The starting design is a 122-residue nanobody (VHH) that sits against an anti-sigma factor antagonist from Variovorax, covering a helix and a neighbouring loop.

Target sequence: MEISSQTEGTHVLVINLREDNLDASNVAEFKETVLALIQPYAHVVLDLTGVKFIDSSGLGAMILCLRQLNARQGDIRLCNLSVTVLALFELMRMNRVFNIHSSREAAVASFG

Starting nanobody: QVQLAESGGGLVQAGGSLRLSCAASGRIGPNYAMGWFRQAPGKERDFVAGILWSDGSTYYADSVKGRFTITRDNYKNTLYLQMDSLKPEDTAVYYCKGVDVPAFSLEISEVWGQGTLVTVSS

Modelled complex:
């Protein structure tokens, strides 16, 4: 699993998955890597460019990240969802759970 | 535009089973997502179960996992909800929902059925 990250401005960590899917095949590595990366941050953007599919275990891992950040008054915000992932999120009303943006720039700016 | 028609609701005793159907008319593309919601009196519509049409991946609310099974029939464009071990708290109007996001416009298209009443008596 290939994950890249960089800091935007002084306070926002942007994480990119370099994977086509977030599912049971890779979710353990995602959790291990991402939970470690977010530790010193309160404000995280997860850029889902290129991610075509997320299964229930992948969704659970994203919710886990959200819970950990919320516990320290932070948030994880999403951008660049594919049409398939967006349809899934709208079906499940995950737009009520996550703050979703059409671009990386909008997601970063949402933190102020 | 897709139209959705639910059927299979009714009155059943606790511990019983029902199978709901949702027939979809119109074109269903590969990125379509379909599912079931339910609304008890005075409450919002709550997610019950969903399926991605492309590969059949399924998603369940915690309150129904292990008791309800969502399935599809691609030839009939029909979505099913098998509801087993029914409880009085499952009493609600059950709605079928479909969502499409066309790649060219990214405009979300959301469609609901008319609903079918499920009543579970103790």
């Amino acid at each position: 699993m290939e994950i890249s990250s960089q800091t935007e401005g002084t306070h926002v960590l942007v994480i990119n998955l370099r994977e086509d899917n977030l599912d049971a095949s890779n979710v353990a590595e995602f959790k291990e890597t991402v939970l470690a990366l977010i530790q010193p941050y309160a404000h995280v953007v997860l850029d889902l460019t290129g991610v075509k599919f997320i299964d229930s275990s992948g969704l659970g891992a994203m919710i886990l990240c959200l819970r950990q950040l919320n516990a320290r008054q932070g948030d994880i915000r999403l951008c660049n969802l594919s049409v398939t992932v967006l349809a899934l999120f709208e079906l499940m009303r995950m737009n009520r759970v996550f703050n979703i943006h059409s671009s990386r720039e909008a997601a970063v700016a949402s933190f102020g | 535009q897709v139209q959705l028609a639910e059927s299979g609701g009714g009155l059943v005793q606790a511990g019983g089973s029902l199978r709901l159907s949702c027939a979809a008319s119109g074109r269903i593309g590969p990125n379509y997502a379909m599912g079931w919601f339910r609304q008890a009196p005075g409450k919002e519509r709550d997610f019950v179960a969903g399926i991605l049409w492309s590969d059949g991946s399924t998603y369940y609310a915690d309150s129904v996992k292990g008791r309800f099974t969502i399935t599809r029939d691609n030839y009939k464009n029909t979505l099913y909800l098998q509801m087993d071990s029914l409880k009085p708290e499952d009493t609600a109007v059950y709605y079928c929902k479909g969502v499409d996001v066309p790649a060219f416009s990214l405009e979300i298209s959301e469609v609901w059925g008319q609903g079918t009443l499920v009543t579970v008596s103790s």

All structures and outcomes here are computer predictions, and none has been measured. Numbering is sequential along each chain, with no antibody scheme, and residues belong to the nanobody unless marked as the target's.

Ala33 of CDR1 and Val99, Val101 and Ile108 of CDR3 lie along the target helix spanning Val83 to Met92. In CDR2, Leu52, Ser57 and Tyr59 meet the target segment from Phe53 to Ser56. The framework also takes part: Phe37 and Phe47 rest on target Leu91 and Met92, respectively, and Glu44 forms a salt bridge with target Arg96. Each variant is built on the best design so far, called the baseline, and compared with it.

The first swap, L106K, replaces a CDR3 leucine that only grazes target Val83. Predicted binding goes up, and the variant becomes the baseline. Lys106 settles against target Val83, Trp112 gains contact with target Arg93, and Leu52 leaves target Phe53. Lysine may suit this spot because its long stem can reach the valine while its charge stays in water.

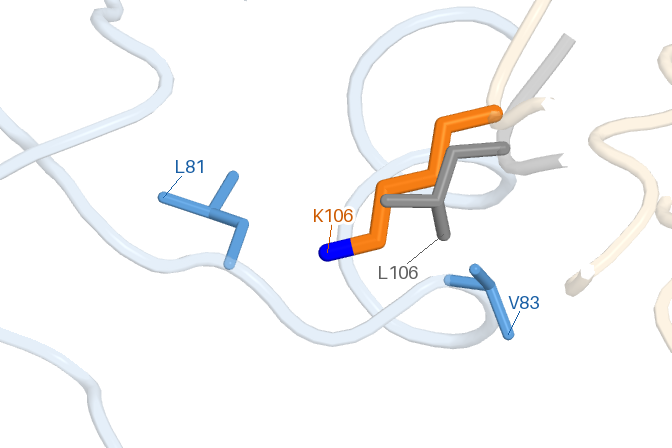
L106K beside target Leu81 and Val83, with the old side chain in gray, the new one in orange and target residues in blue. In every panel, a dashed line is a polar contact in that particular model; the description keeps to bonds found in a majority of the models.

I108E puts an acid in place of a CDR3 isoleucine that rests on target Leu86 and Glu90. The prediction is far worse. No reliable pose emerges, but a glutamate here would plausibly give up nonpolar contact and repel target Glu90.

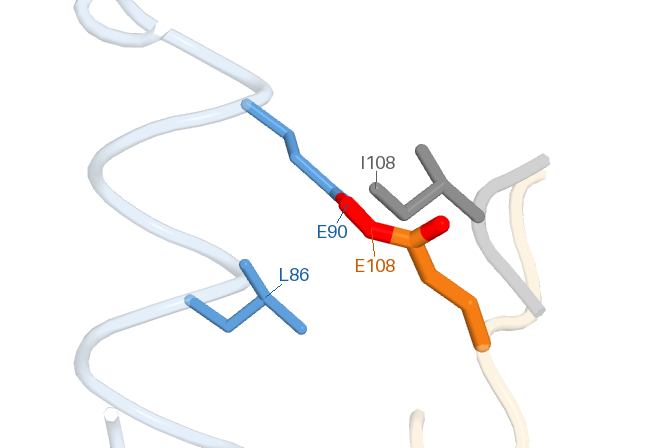
I108E with target Leu86 and Glu90.

N31D alters a CDR1 asparagine that touches target Val83 and hydrogen-bonds to target Thr84. Under this swap, modelled binding is about the same, and Asn31 stays. Asp31 keeps the hydrogen bond without the valine contact, while Leu52 regains target Phe53. Both side chains can accept a hydrogen bond, which may be what matters.

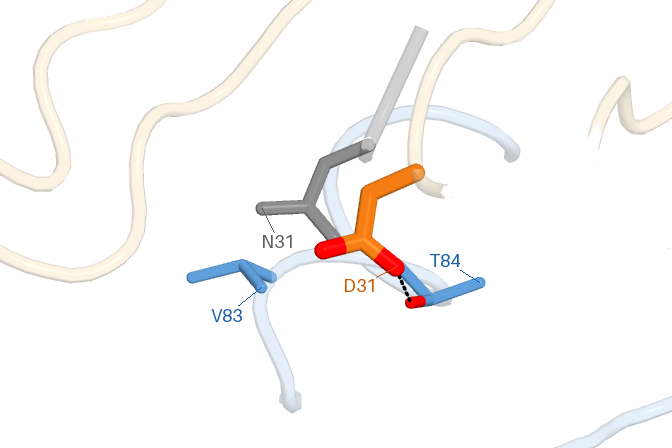
N31D with target Val83 and Thr84.

A33R lengthens a CDR1 side chain that lies against target Ala87 and Leu91. Checked in silico, it looks like a severe downgrade. The nanobody cannot be placed with confidence, probably because a nonpolar space that fits a methyl group cannot take a long, charged arginine.

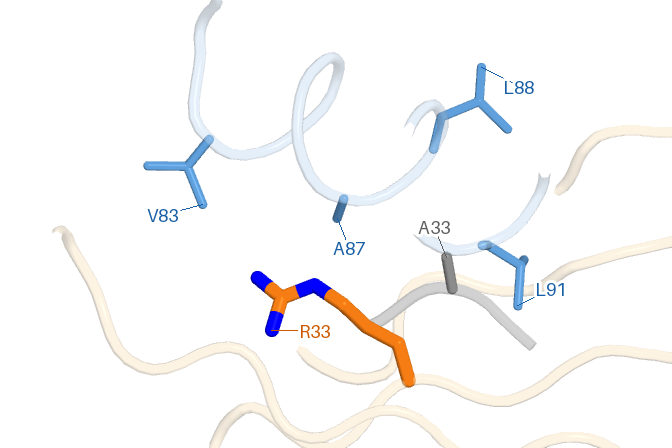
A33R with target Val83, Ala87, Leu88 and Leu91.

G50L and I51M together change adjacent CDR2 residues, each in marginal contact with target Leu91. Predicted binding falls steeply, and the pose becomes uncertain. A leucine replacing glycine could crowd the interface, although neither swap is tried alone.

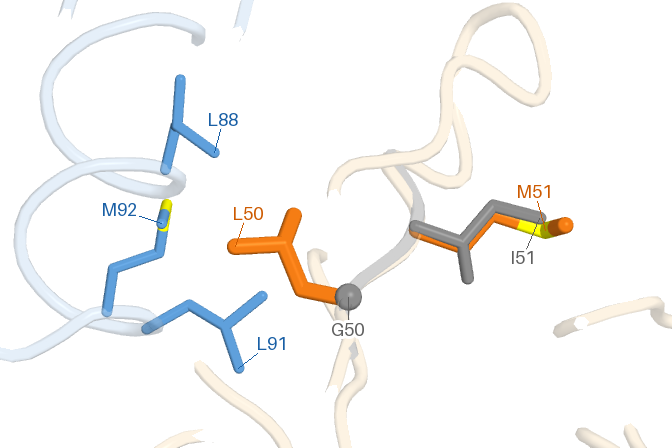
G50L and I51M laid onto the earlier design's pose, with target Leu88, Leu91 and Met92.

S57Y adds an aromatic ring where a CDR2 serine meets target Phe53. The computed verdict is better, and Tyr57 enters the baseline. It touches target Phe53 and Asp55, while Leu52 recovers target Phe53 and Tyr59 reaches target Leu59. The ring seems to help by covering more of the target loop.

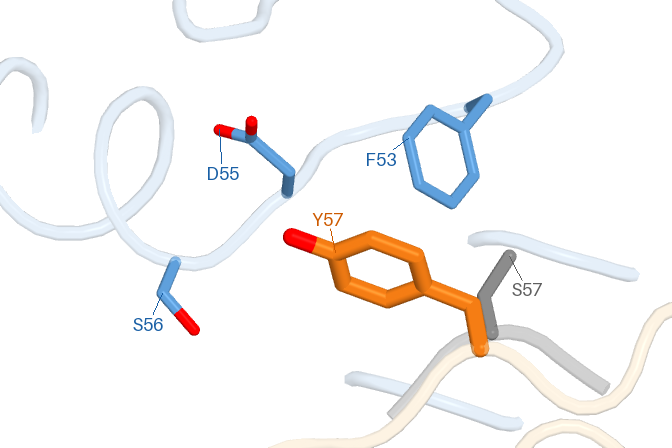
S57Y with target Phe53, Asp55 and Ser56.

D55W and P102N come as a pair: the nanobody's Asp55 in CDR2 skims target Phe53, and Pro102 in CDR3 skims target Val83. With both swaps, expected binding is better, and both carry forward. Trp55 lies against target Phe53, whereas Asn102 remains peripheral. Leu52 trades target Phe53 for target Thr84, and Trp112 loses target Arg93. The new aromatic contact is a plausible cause, but its effect cannot be separated from that of removing the proline.

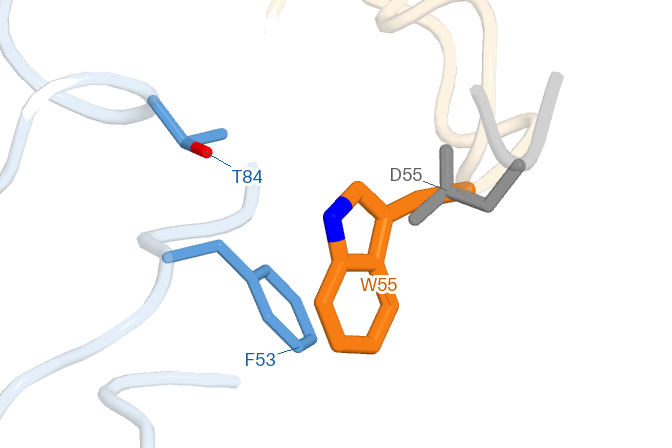
D55W with target Phe53 and Thr84.

Y57S restores serine in place of the tyrosine, which now touches only target Phe53. In silico this looks like an upgrade, and Ser57 returns to the baseline. It keeps the contact with target Phe53, which Leu52 also regains. With Trp55 present, another large ring nearby may be more hindrance than help, so the best residue at position 57 appears to depend on its neighbours.

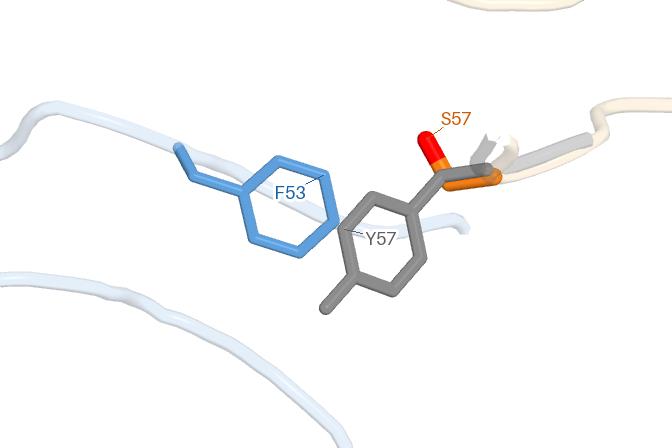
Y57S with target Phe53.

W55Y exchanges the tryptophan on target Phe53 for a smaller aromatic residue. Predicted binding holds roughly steady, and the baseline keeps Trp55. Tyr55 touches target Phe53 and also Thr84, suggesting that either ring covers the phenylalanine adequately.

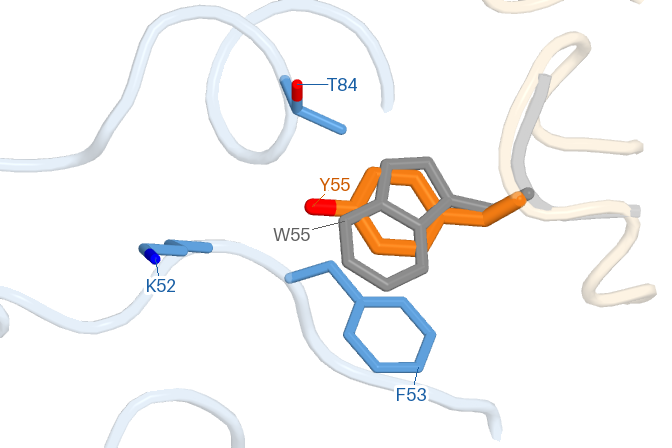
W55Y with target Lys52, Phe53 and Thr84.

G35P replaces a CDR1 glycine that just brushes target Leu91. The computed result is far worse, with no dependable pose. Proline restricts the backbone and removes an amide hydrogen, so it may distort the strand beneath the binding surface.

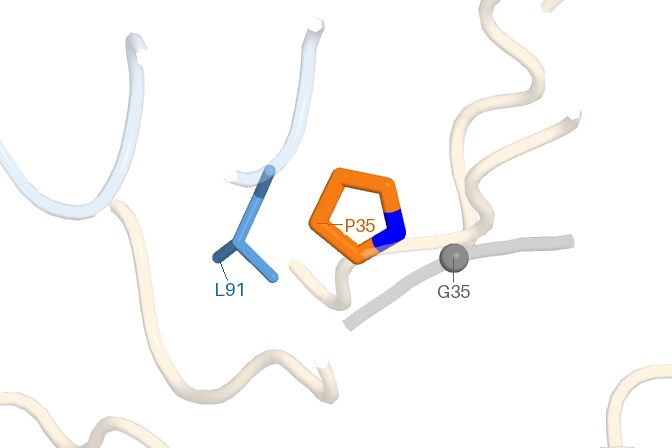
G35P with target Leu91.

N31S shortens the asparagine that contacts target Val83 and hydrogen-bonds to target Thr84. Under this swap, modelled binding is essentially unaffected, and Asn31 is retained. Ser31 preserves both interactions. Together with N31D, this suggests that several small polar residues can partner the threonine.

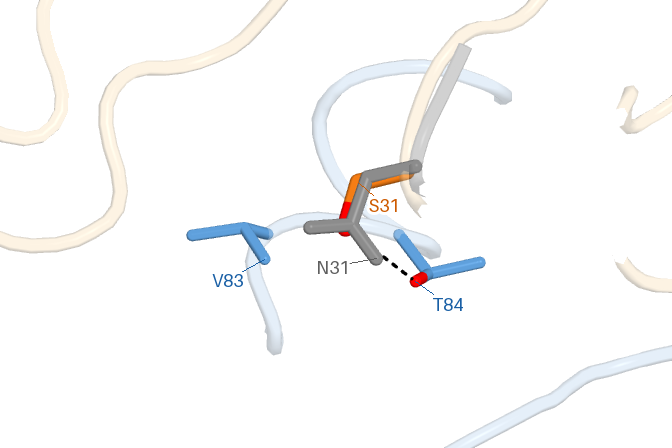
N31S with target Val83 and Thr84.

W55I substitutes a branched aliphatic side chain for the tryptophan covering target Phe53. Checked computationally, it looks like an even trade, so Trp55 remains. Ile55 still rests on target Phe53, implying that nonpolar bulk suffices without an aromatic ring.

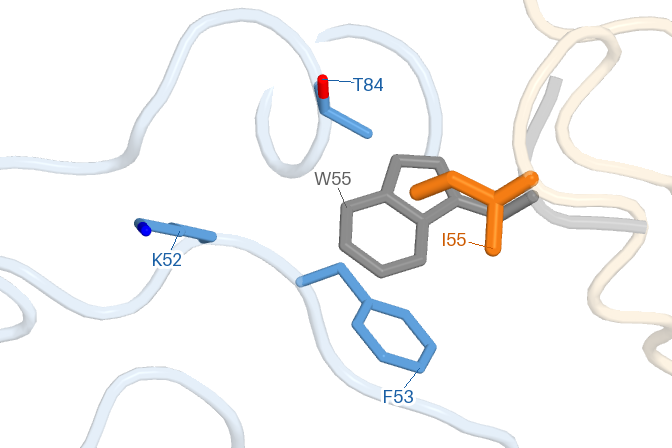
W55I with target Lys52, Phe53 and Thr84.

S57F places phenylalanine where serine touches target Phe53. Predicted binding goes down. Phe57 keeps that contact, but Leu52 loses it, and the salt bridge from Glu44 to target Arg96 disappears. As with tyrosine alongside Trp55, the ring probably competes with its neighbours for space.

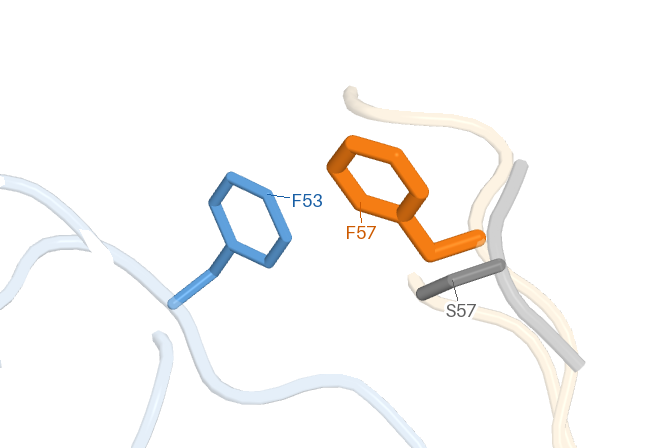
S57F with target Phe53.

S57W replaces the same serine on target Phe53 with a still larger residue. The prediction is worse. Trp57 contacts target Phe53 while Trp55 no longer does, again consistent with crowding around one target side chain.

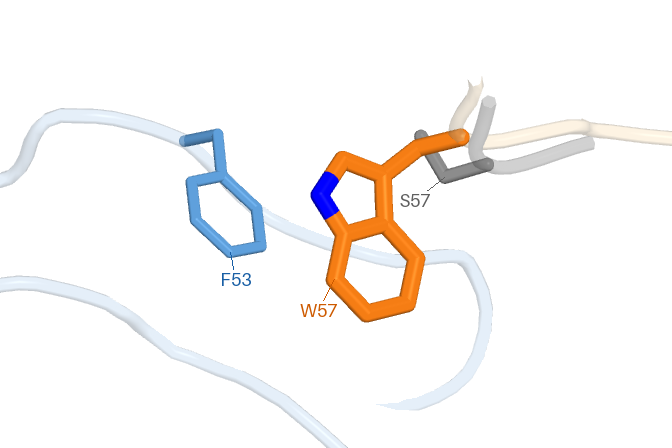
S57W with target Phe53.

Y59L removes a CDR2 tyrosine that hydrogen-bonds to the backbone of target Ile54 and lies against target Asp55, Ser56, Leu88 and Met92. With this swap, expected binding is far worse. The new leucine touches target Phe53, Asp55, Leu88 and Met92, and Tyr60 gains a backbone hydrogen bond with target Ser56. However, the bond to target Ile54 is gone, Asn31 loses its bond to target Thr84, and Trp55 leaves target Phe53. The tyrosine's reach and hydroxyl likely help to seat the wider interface.

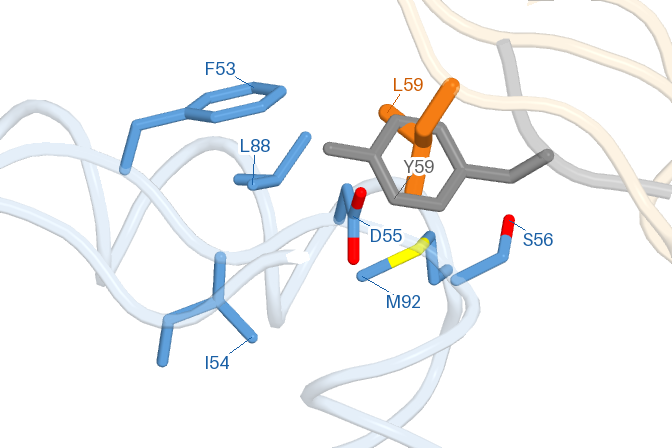
Y59L with target Phe53, Ile54, Asp55, Ser56, Leu88 and Met92.

L52Y enlarges a CDR2 leucine nestled among target Phe53, Thr84 and Leu88. In silico it looks like a major downgrade. Tyr52 keeps the latter two contacts but loses target Phe53, and Asn31 no longer hydrogen-bonds to target Thr84. The long, rigid ring may fit poorly between the target's loop and helix.

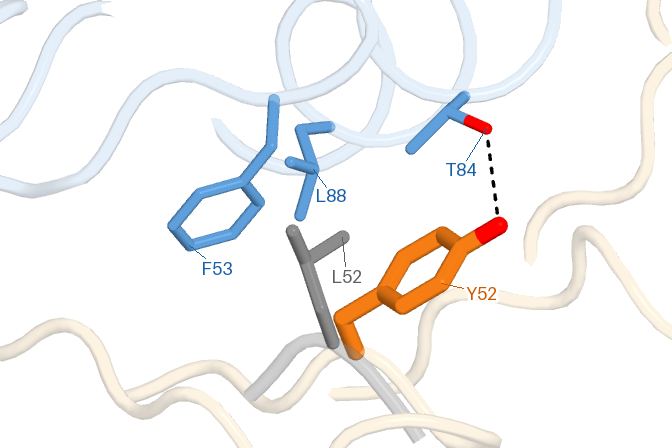
L52Y with target Phe53, Thr84 and Leu88.

K106V shortens the CDR3 lysine that leans on target Val83. Predicted binding drops. Val106 makes only glancing contact with target Leu86. Like the original leucine, it probably lacks the reach to sit well against target Val83, though the lost charge could also matter.

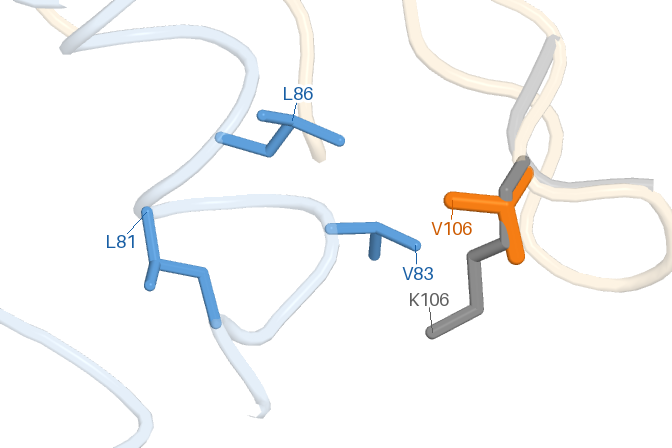
K106V with target Leu81, Val83 and Leu86.

The best design overall carries D55W, P102N and L106K, with position 57 back at its original serine. Its interface is modelled with confidence, and it is predicted to bind far better than the starting design.

Final nanobody: QVQLAESGGGLVQAGGSLRLSCAASGRIGPNYAMGWFRQAPGKERDFVAGILWSWGSTYYADSVKGRFTITRDNYKNTLYLQMDSLKPEDTAVYYCKGVDVNAFSKEISEVWGQGTLVTVSS

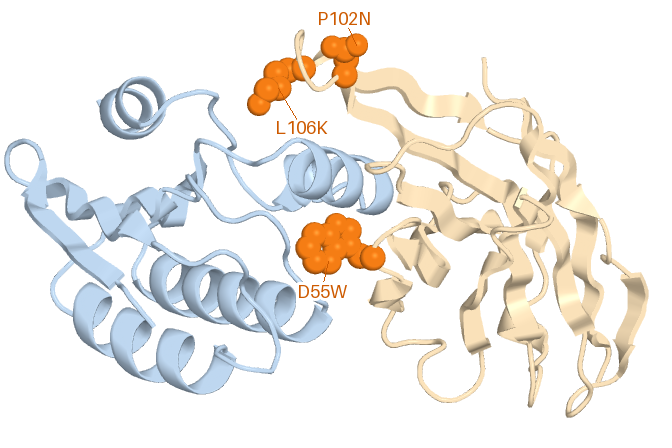
The final complex, with the target in pale blue, the nanobody in pale orange and the side chains changed by D55W, P102N and L106K as orange spheres.

Against this target, the predictions favor a close, largely nonpolar fit along the helix. That means a small Ala33, a hydrophobic Ile108 beside target Glu90, and retention of Gly35 and the Gly50–Ile51 pair. Near target Val83 and Thr84, they favor lysine over leucine or valine at position 106 and accept asparagine, aspartate or serine as the hydrogen-bond partner at position 31. Phe37, Glu44, Arg45, Phe47, Lys97, Val99 and Val101 also line the interface, but no variant tests them.

At the target loop, the predictions favor Tyr59 with its bond to the target backbone, and leucine at position 52. Tryptophan, tyrosine and isoleucine serve about equally at position 55 to cover target Phe53, and with Trp55 in place, serine does better than a ring at position 57. The changes to avoid are bulk or proline where small residues face the helix, an acid at position 108, loss of the tyrosine at position 59, and large rings competing for target Phe53.